User: The target is excisionase from Enterobacteriaceae, with this sequence: MSQVIFNEEWVVEARLAERTGLTEGQIKNYRLKLWVEGIHFKRITSEGETDKAKGLLWYNYPKINQLVQEI

The starting minibinder is: SPDLNEIWEQFLNAIQNGDIPAIIEVIEELAEMIKEAMEEGDDEDKIESLKRLLILFAMIVLRRNPSPELIELLKRVIKEVLQ

A model of the two together, with the target as the first chain:
């Protein structure tokens, strides 16, 4: 059995753009058309709640990268 | 609420192994989750996430020369839950 590997890295849009080279428009387009809320991104309010209502978008970079590998 | 990450990982494992029965099972399970969520009046954002995941699964399957059985499954479940 190999070591425990954590495959989650939640980043805000600016860091996702830096890591991927995607523009803000491309990230928005993927979020609206391809990525799945709850897997590839989520909204977190300033109170730490995961809710659709309001909040800052966070992206799961490893899951997004995983998707690129499978399409 | 449904565990989207578990369904995602089950699908990827089935795809990586070329396990057609497992692919079918995961897609049917997701379709049932969507139908159940719609009938129960679950949160619209949760239902949308499930539907997008189904569309994503369909995209991945269709790029891999799917068998007629998989094609017919996708046509049926898409009609049932996305129409």
């Amino acid at each position: 059995m190999s070591q425990v590997i954590f495959n989650e890295e939640w980043v805000v849009e600016a860091r996702l753009a830096e890591r991927t080279g995607l523009t803000e428009g491309q990230i928005k387009n993927y979020r609206l058309k391809l990525w799945v809320e709850g897997i590839h991104f989520k909204r977190i309010t300033s109170e730490g709640e995961t809710d659709k209502a309001k909040g800052l978008l966070w992206y799961n970079y490893p899951k997004i990268n995983q998707l690129v590998q499978e399409i | 609420s449904p565990d989207l990450n578990e369904i995602w990982e089950q699908f990827l494992n089935a795809i990586q192994n070329g396990d057609i029965p497992a692919i079918i099972e995961v897609i049917e399970e997701l379709a049932e989750m969507i139908k159940e969520a719609m009938e129960e009046g679950d949160d619209e954002d949760k239902i949308e996430s499930l539907k997008r995941l189904l569309i994503l699964f369909a995209m991945i399957v269709l790029r891999r020369n799917p068998s007629p059985e998989l094609i017919e499954l996708l046509k049926r479940v898409i009609k049932e839950v996305l129409q």

Model: All structures and binding outcomes here are computed predictions, with no experimental backing.

User: Does R64H reduce the binder's affinity for the target?

Model: No, predicted affinity seems steady, and the starting design remains the current lead. Binder R64, in helix 3, forms a salt bridge with target E70 and hydrogen-bonds to its backbone. Histidine is shorter and mostly uncharged, but the mutant cannot be placed reliably, so contacts do not explain the tolerance.

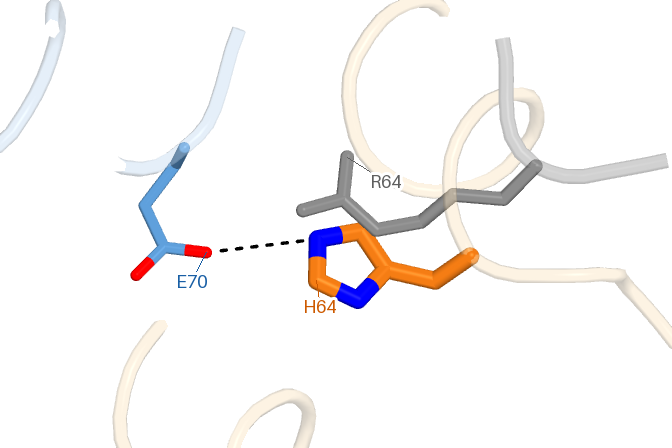
R64H beside target E70, with the old side chain gray, the new one orange and target residues blue. The close-ups each come from a single predicted structure, whose polar contacts are dashed; the discussion ignores those that don't recur across predictions.

User: Are R52N and R63E tolerated together without loss of affinity?

Model: No, predicted affinity drops, and neither is kept. In helix 3, binder R52 hydrogen-bonds to the backbone of target R31 and L32, while R63 rests against target I71. The new contacts are uncertain. Asparagine may be too short, or glutamate may be unwelcome near acidic target E70.

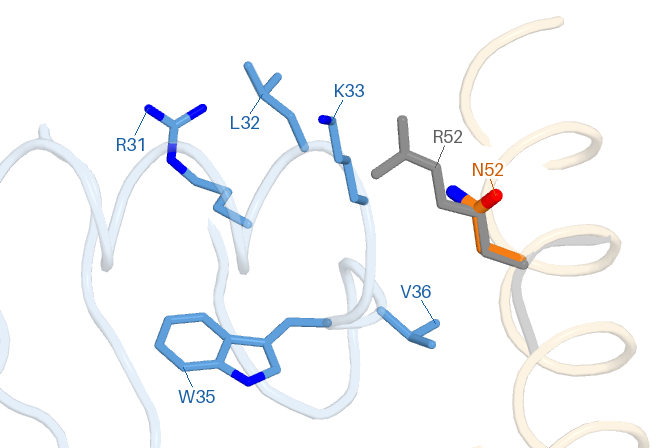
R52N overlaid on the earlier pose, near target R31, L32 and W35.

User: True or false: compared with the current lead, S49A with R52M changes binding very little.

Model: False; predicted binding deteriorates, so the lead stands. Binder S49, in helix 3, hydrogen-bonds to the backbone of target E37, as R52 does to target R31 and L32. The mutant's placement is unclear, but neither new side chain can donate a hydrogen bond, which plausibly contributes.

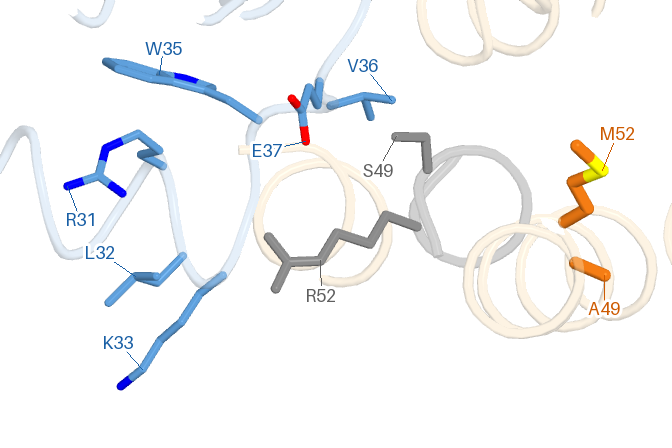
R52M and S49A overlaid on the earlier pose, near target R31, L32 and E37.

User: Tell me if S49Y with R63Y compromises binding.

Model: Yes, binding is predicted to suffer, and both are dropped. Bulky rings replace the small serine at target E37 and the flexible arginine against target I71. Either might fit poorly, though there is no dependable structure to show which.

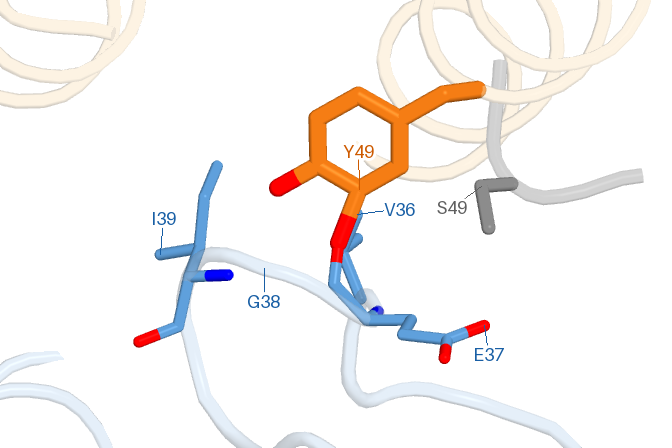
S49Y near target V36, E37, G38 and I39.

User: Predict the outcome of D45Y with L53F on complex formation.

Model: Complex formation is predicted to be disfavoured, so the lead is unchanged. In helix 3, binder D45 forms a salt bridge with target K52, and L53 nestles against target V36 and I39. Tyrosine removes the charge and phenylalanine adds bulk, but the resulting geometry is unresolved and this pair cannot separate their effects.

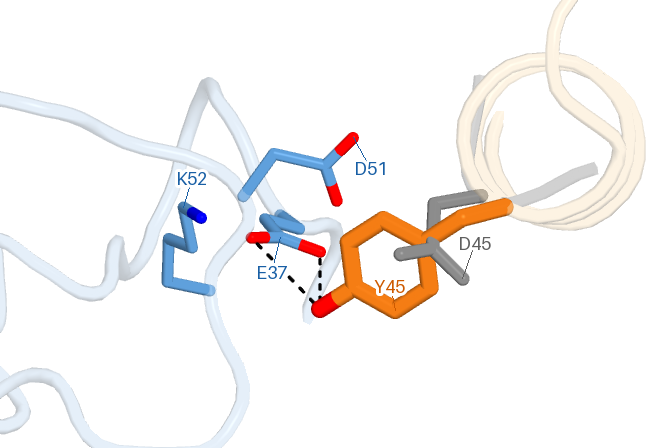
D45Y near target E37, D51 and K52.

User: Is the mutant with L53R and I60Y a stronger or weaker binder than the current lead?

Model: Weaker, by prediction, and it is set aside. Binder I60, also in helix 3, only grazes target E70 and I71, whereas L53 meets a hydrophobic patch. Putting a charge against target V36 and I39 is probably costly, although the mutant's arrangement is uncertain and tyrosine could also contribute.

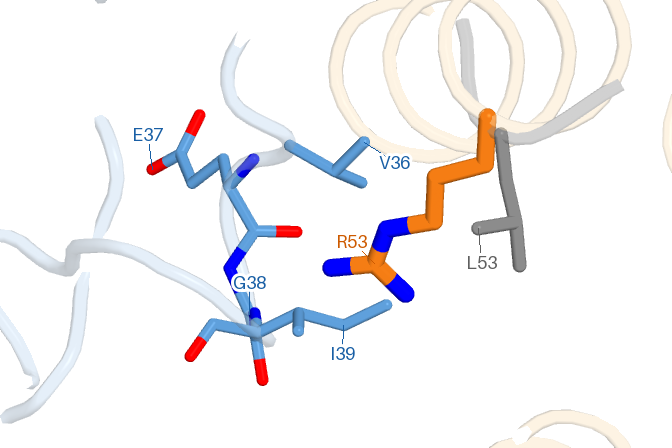
L53R overlaid on the earlier pose, near target V36 and I39.

User: Does L53F alone reduce affinity?

Model: Yes, predicted affinity seems to decrease, so leucine stays. The ring cannot be located with confidence, but since it is also hydrophobic, the patch at target V36 and I39 appears to select for size and shape too. This edit could account for the earlier loss alongside D45Y.

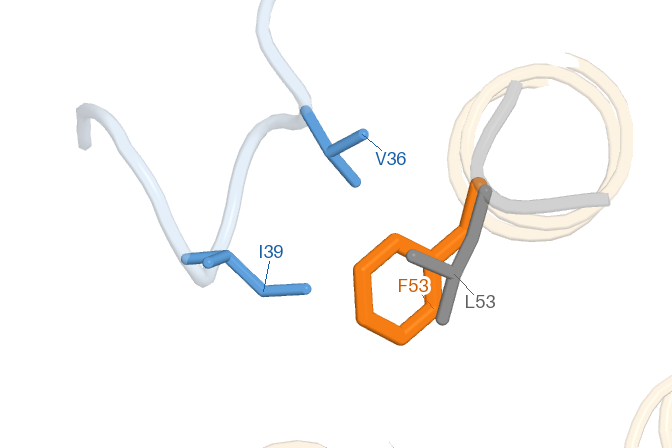
L53F overlaid on the earlier pose, beside target V36 and I39.

User: Are R52K and R63K tolerated together without loss of affinity?

Model: Yes, and predicted affinity even improves, making this the current lead. Binder K52 keeps the backbone hydrogen bonds to target R31 and L32, also bonds to the backbone of W35, and lies against K33. Binder K63 still touches target I71 and now hydrogen-bonds to its backbone. Lysine's compact charged tip may fit among backbone carbonyls better than arginine's broad one, though neither edit can be credited alone.

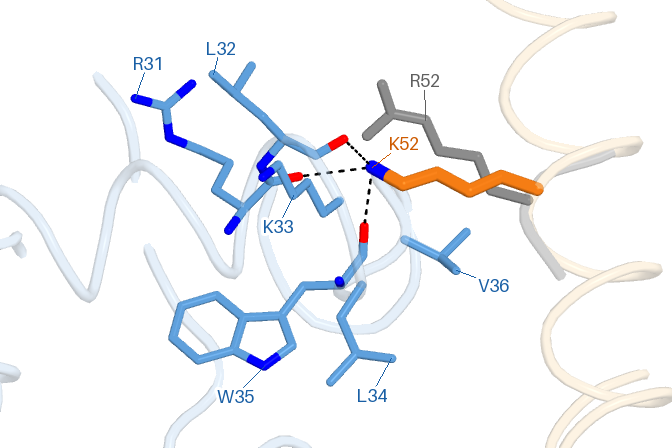
R52K near target R31, L32, K33 and W35.

User: True or false: K63R with R64Q changes the current lead's binding very little.

Model: False; modelled binding deteriorates, and the lead holds. The edits replace the lysine bonded to target I71 and the arginine paired with target E70, and no trustworthy placement emerges. Glutamine cannot form a salt bridge, but R64H is tolerated in the starting design, so the return to arginine at binder position 63 may matter too.

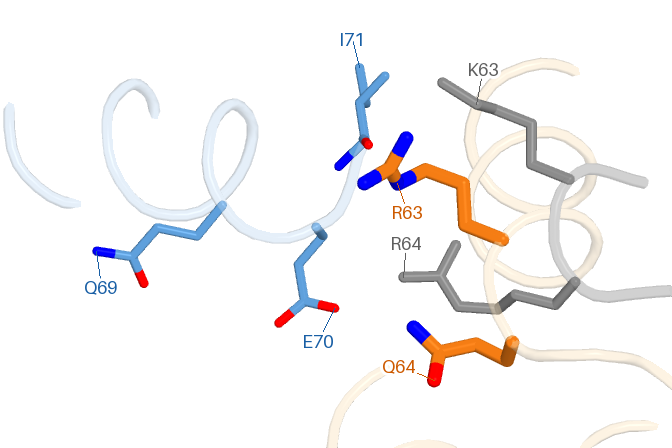
K63R and R64Q near target Q69, E70 and I71.

User: Tell me if E9D with E36R compromises binding.

Model: It doesn't; it is predicted to strengthen it, and both edits carry forward. In helix 1, binder D9 keeps the salt bridge that E9 makes with target K63, and neighbouring binder W8 gains contact with target H40. Binder position 36, in helix 2, has no persistent target contact either way. The shorter acid may help seat helix 1, but an indirect effect of E36R is also possible.

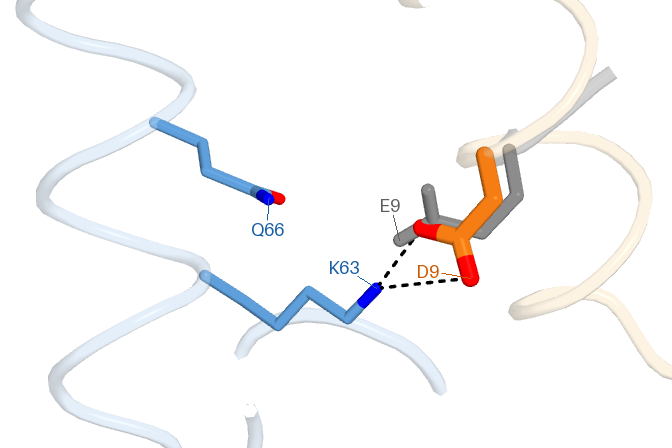
E9D near target K63 and Q66.

User: Predict the outcome of D45R on complex formation.

Model: Complex formation is predicted to be favoured, and this mutant becomes the current lead. Binder D45 has no lasting target contact in the preceding lead. R45 forms a salt bridge with target E37, hydrogen-bonds to the backbone of target D51 and K52, and leans on A53. Its length and positive charge seem well suited to these loops and their acidic residues.

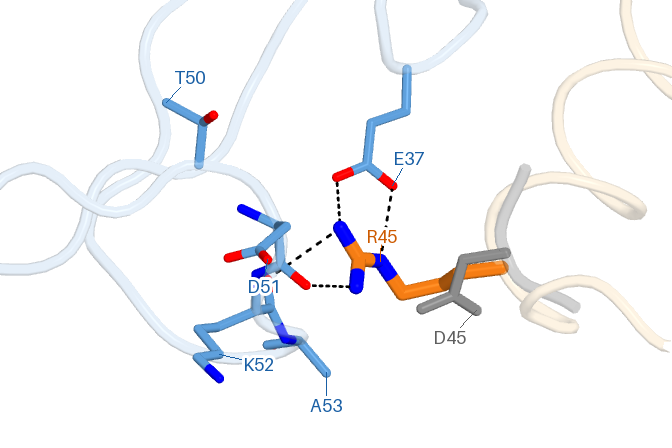
D45R near target E37, D51, K52 and A53.

User: Is the mutant with R45H and K52V stronger or weaker than the current lead?

Model: Far weaker, by prediction, so it is discarded. Binder H45 holds none of the arginine's loop contacts. V52 touches target V36 but gives up lysine's backbone hydrogen bonds to target R31 and W35 and its contact with K33. Binder L56 gains packing against target L34, apparently too little to offset these losses.

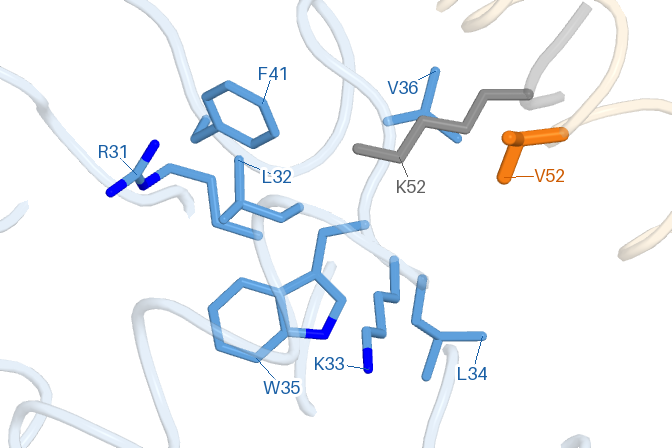
K52V near target R31, K33, W35 and V36.

User: Does W8T with R64N reduce affinity?

Model: Yes, predicted affinity falls sharply, and neither is kept. Binder W8, in helix 1, lies against target I39, H40, K63 and L67 and hydrogen-bonds to Q66. Threonine is too small to cover that surface, and asparagine cannot keep the salt bridge to target E70. Losing tryptophan is a plausible cause, but it is not tested alone and the new contacts are unknown.

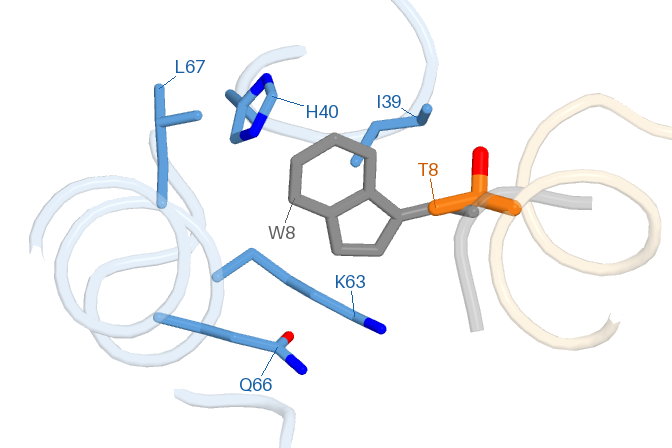
W8T near target I39, H40, K63, Q66 and L67.

User: Is Q16K tolerated without loss of affinity?

Model: Yes, with predicted affinity about unchanged, so the lead keeps Q16. That helix 1 glutamine hydrogen-bonds to target E70, while lysine finds no regular partner. Elsewhere, binder L56 gains contact with target I71, and R45 loses its bond to target D51 and sits near positive target R43. These shifts may be minor or may offset one another.

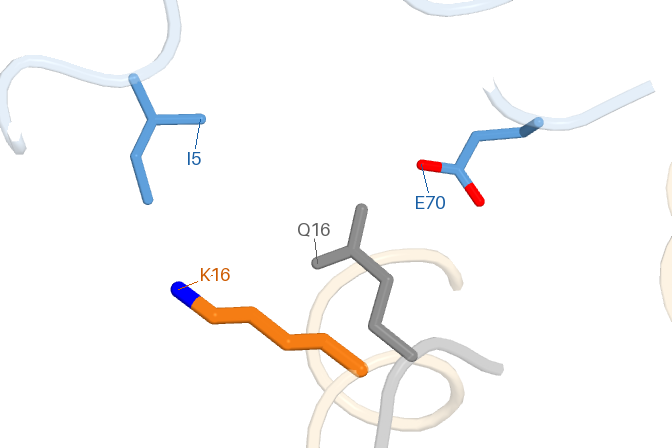
Q16K with target I5 and E70.

User: True or false: L4K with K52E changes binding very little.

Model: False; predicted binding deteriorates greatly, and the lead stands. Binder L4, in helix 1, makes hydrophobic contact with target I39, which lysine probably suits less well. Glutamate cannot donate hydrogen bonds to the carbonyls of target R31 and W35 and may repel them. Without a reliable structure, the loss cannot be apportioned.

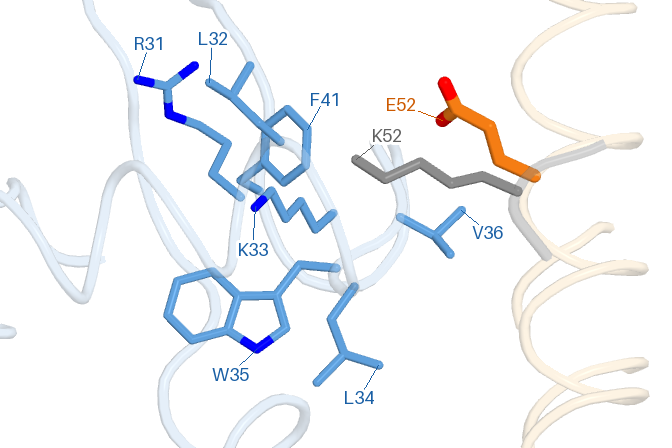
K52E near target R31, K33 and W35.

User: Tell me if R45E with I60L compromises binding.

Model: Yes, modelled binding is compromised, so both are dropped. Binder E45 loses the arginine's loop contacts and puts a negative charge beside target E37. L60 sits against target E70 and I71, where isoleucine only brushes E70. The charge reversal likely outweighs any benefit from that packing.

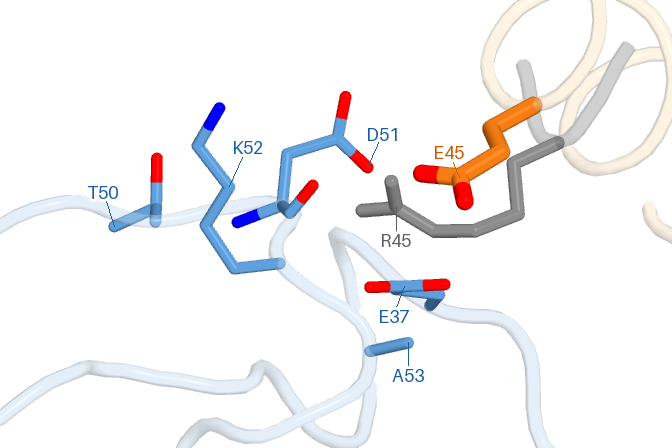
R45E near target E37, D51, K52 and A53.

User: Predict the outcome of binder K63Y on complex formation.

Model: Complex formation is predicted to be disfavoured, and lysine stays. Tyrosine still touches target I71, and binder R64 gains packing against target E70, but the hydrogen bond to the I71 backbone disappears. This end of the target chain seems to prefer a flexible, positive donor to packing alone.

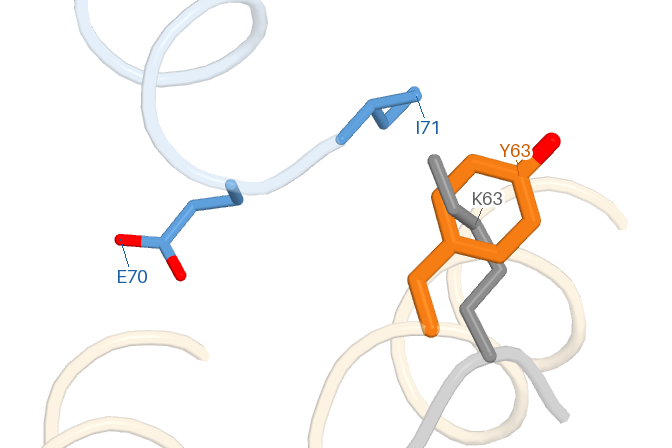
K63Y beside target E70 and I71.

User: Is the I60V mutant stronger or weaker than the current lead?

Model: Stronger, by prediction, and it takes the lead. Binder V60 settles against target E70, which isoleucine only skims. Binder L56 gains contact with target L34, and N5 trades a hydrogen bond to the target G38 backbone for one to target K63. However, binder W8 loses contact with target H40 and K63, and R45 approaches positive target R43. The smaller side chain may let the helices reseat more favourably overall.

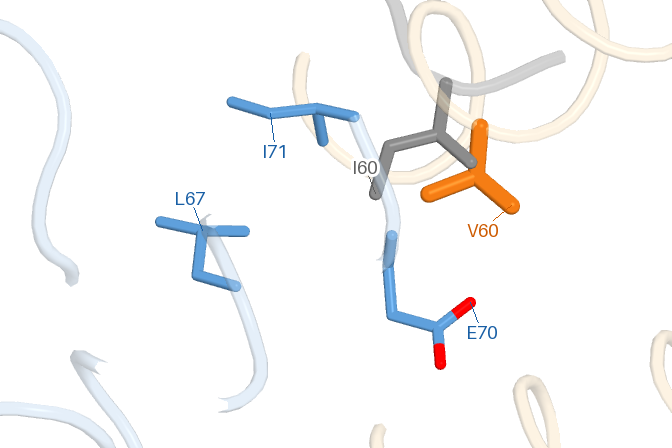
I60V near target L67, E70 and I71.

User: Which design is best overall?

Model: The one carrying E9D, E36R, D45R, R52K, I60V and R63K. It is predicted to bind far better than the start, with a confidently modelled interface.

Its sequence is: SPDLNEIWDQFLNAIQNGDIPAIIEVIEELAEMIKRAMEEGDDERKIESLKKLLILFAMVVLKRNPSPELIELLKRVIKEVLQ

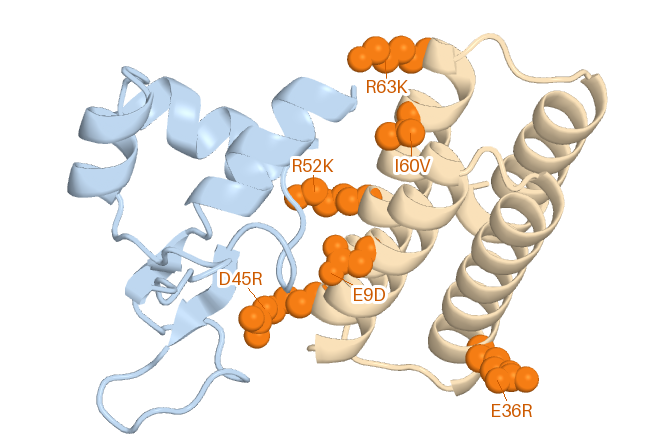
The final complex, with the target pale blue, the binder pale orange and side chains that differ from the start as orange spheres.

User: What does this target want from a binder?

Model: The predictions favor hydrophobic packing from helices 1 and 3, bordered by charged side chains. Binder L4, W8 and L53 cover target I39, while L56 and M59 together meet target L34, V36, L67 and I71. Fit seems to matter more than bulk, with leucine preferred at binder position 53 and valine at 60.

Around that core, they favor arginine at binder position 45 for target E37 and the nearby loop, and lysines at 52 and 63, introduced together, for exposed target backbone. Binder D9 pairs with target K63, and binder R64 with target E70, though histidine is tolerated at 64 in the starting design.

They disfavor phenylalanine at binder position 53 and tyrosine at 63. On the weaker evidence of paired edits, they also argue against acids in place of binder R45 or K52, removing the hydrogen-bond donor at 52, shrinking W8, and putting charges at positions 4 or 53.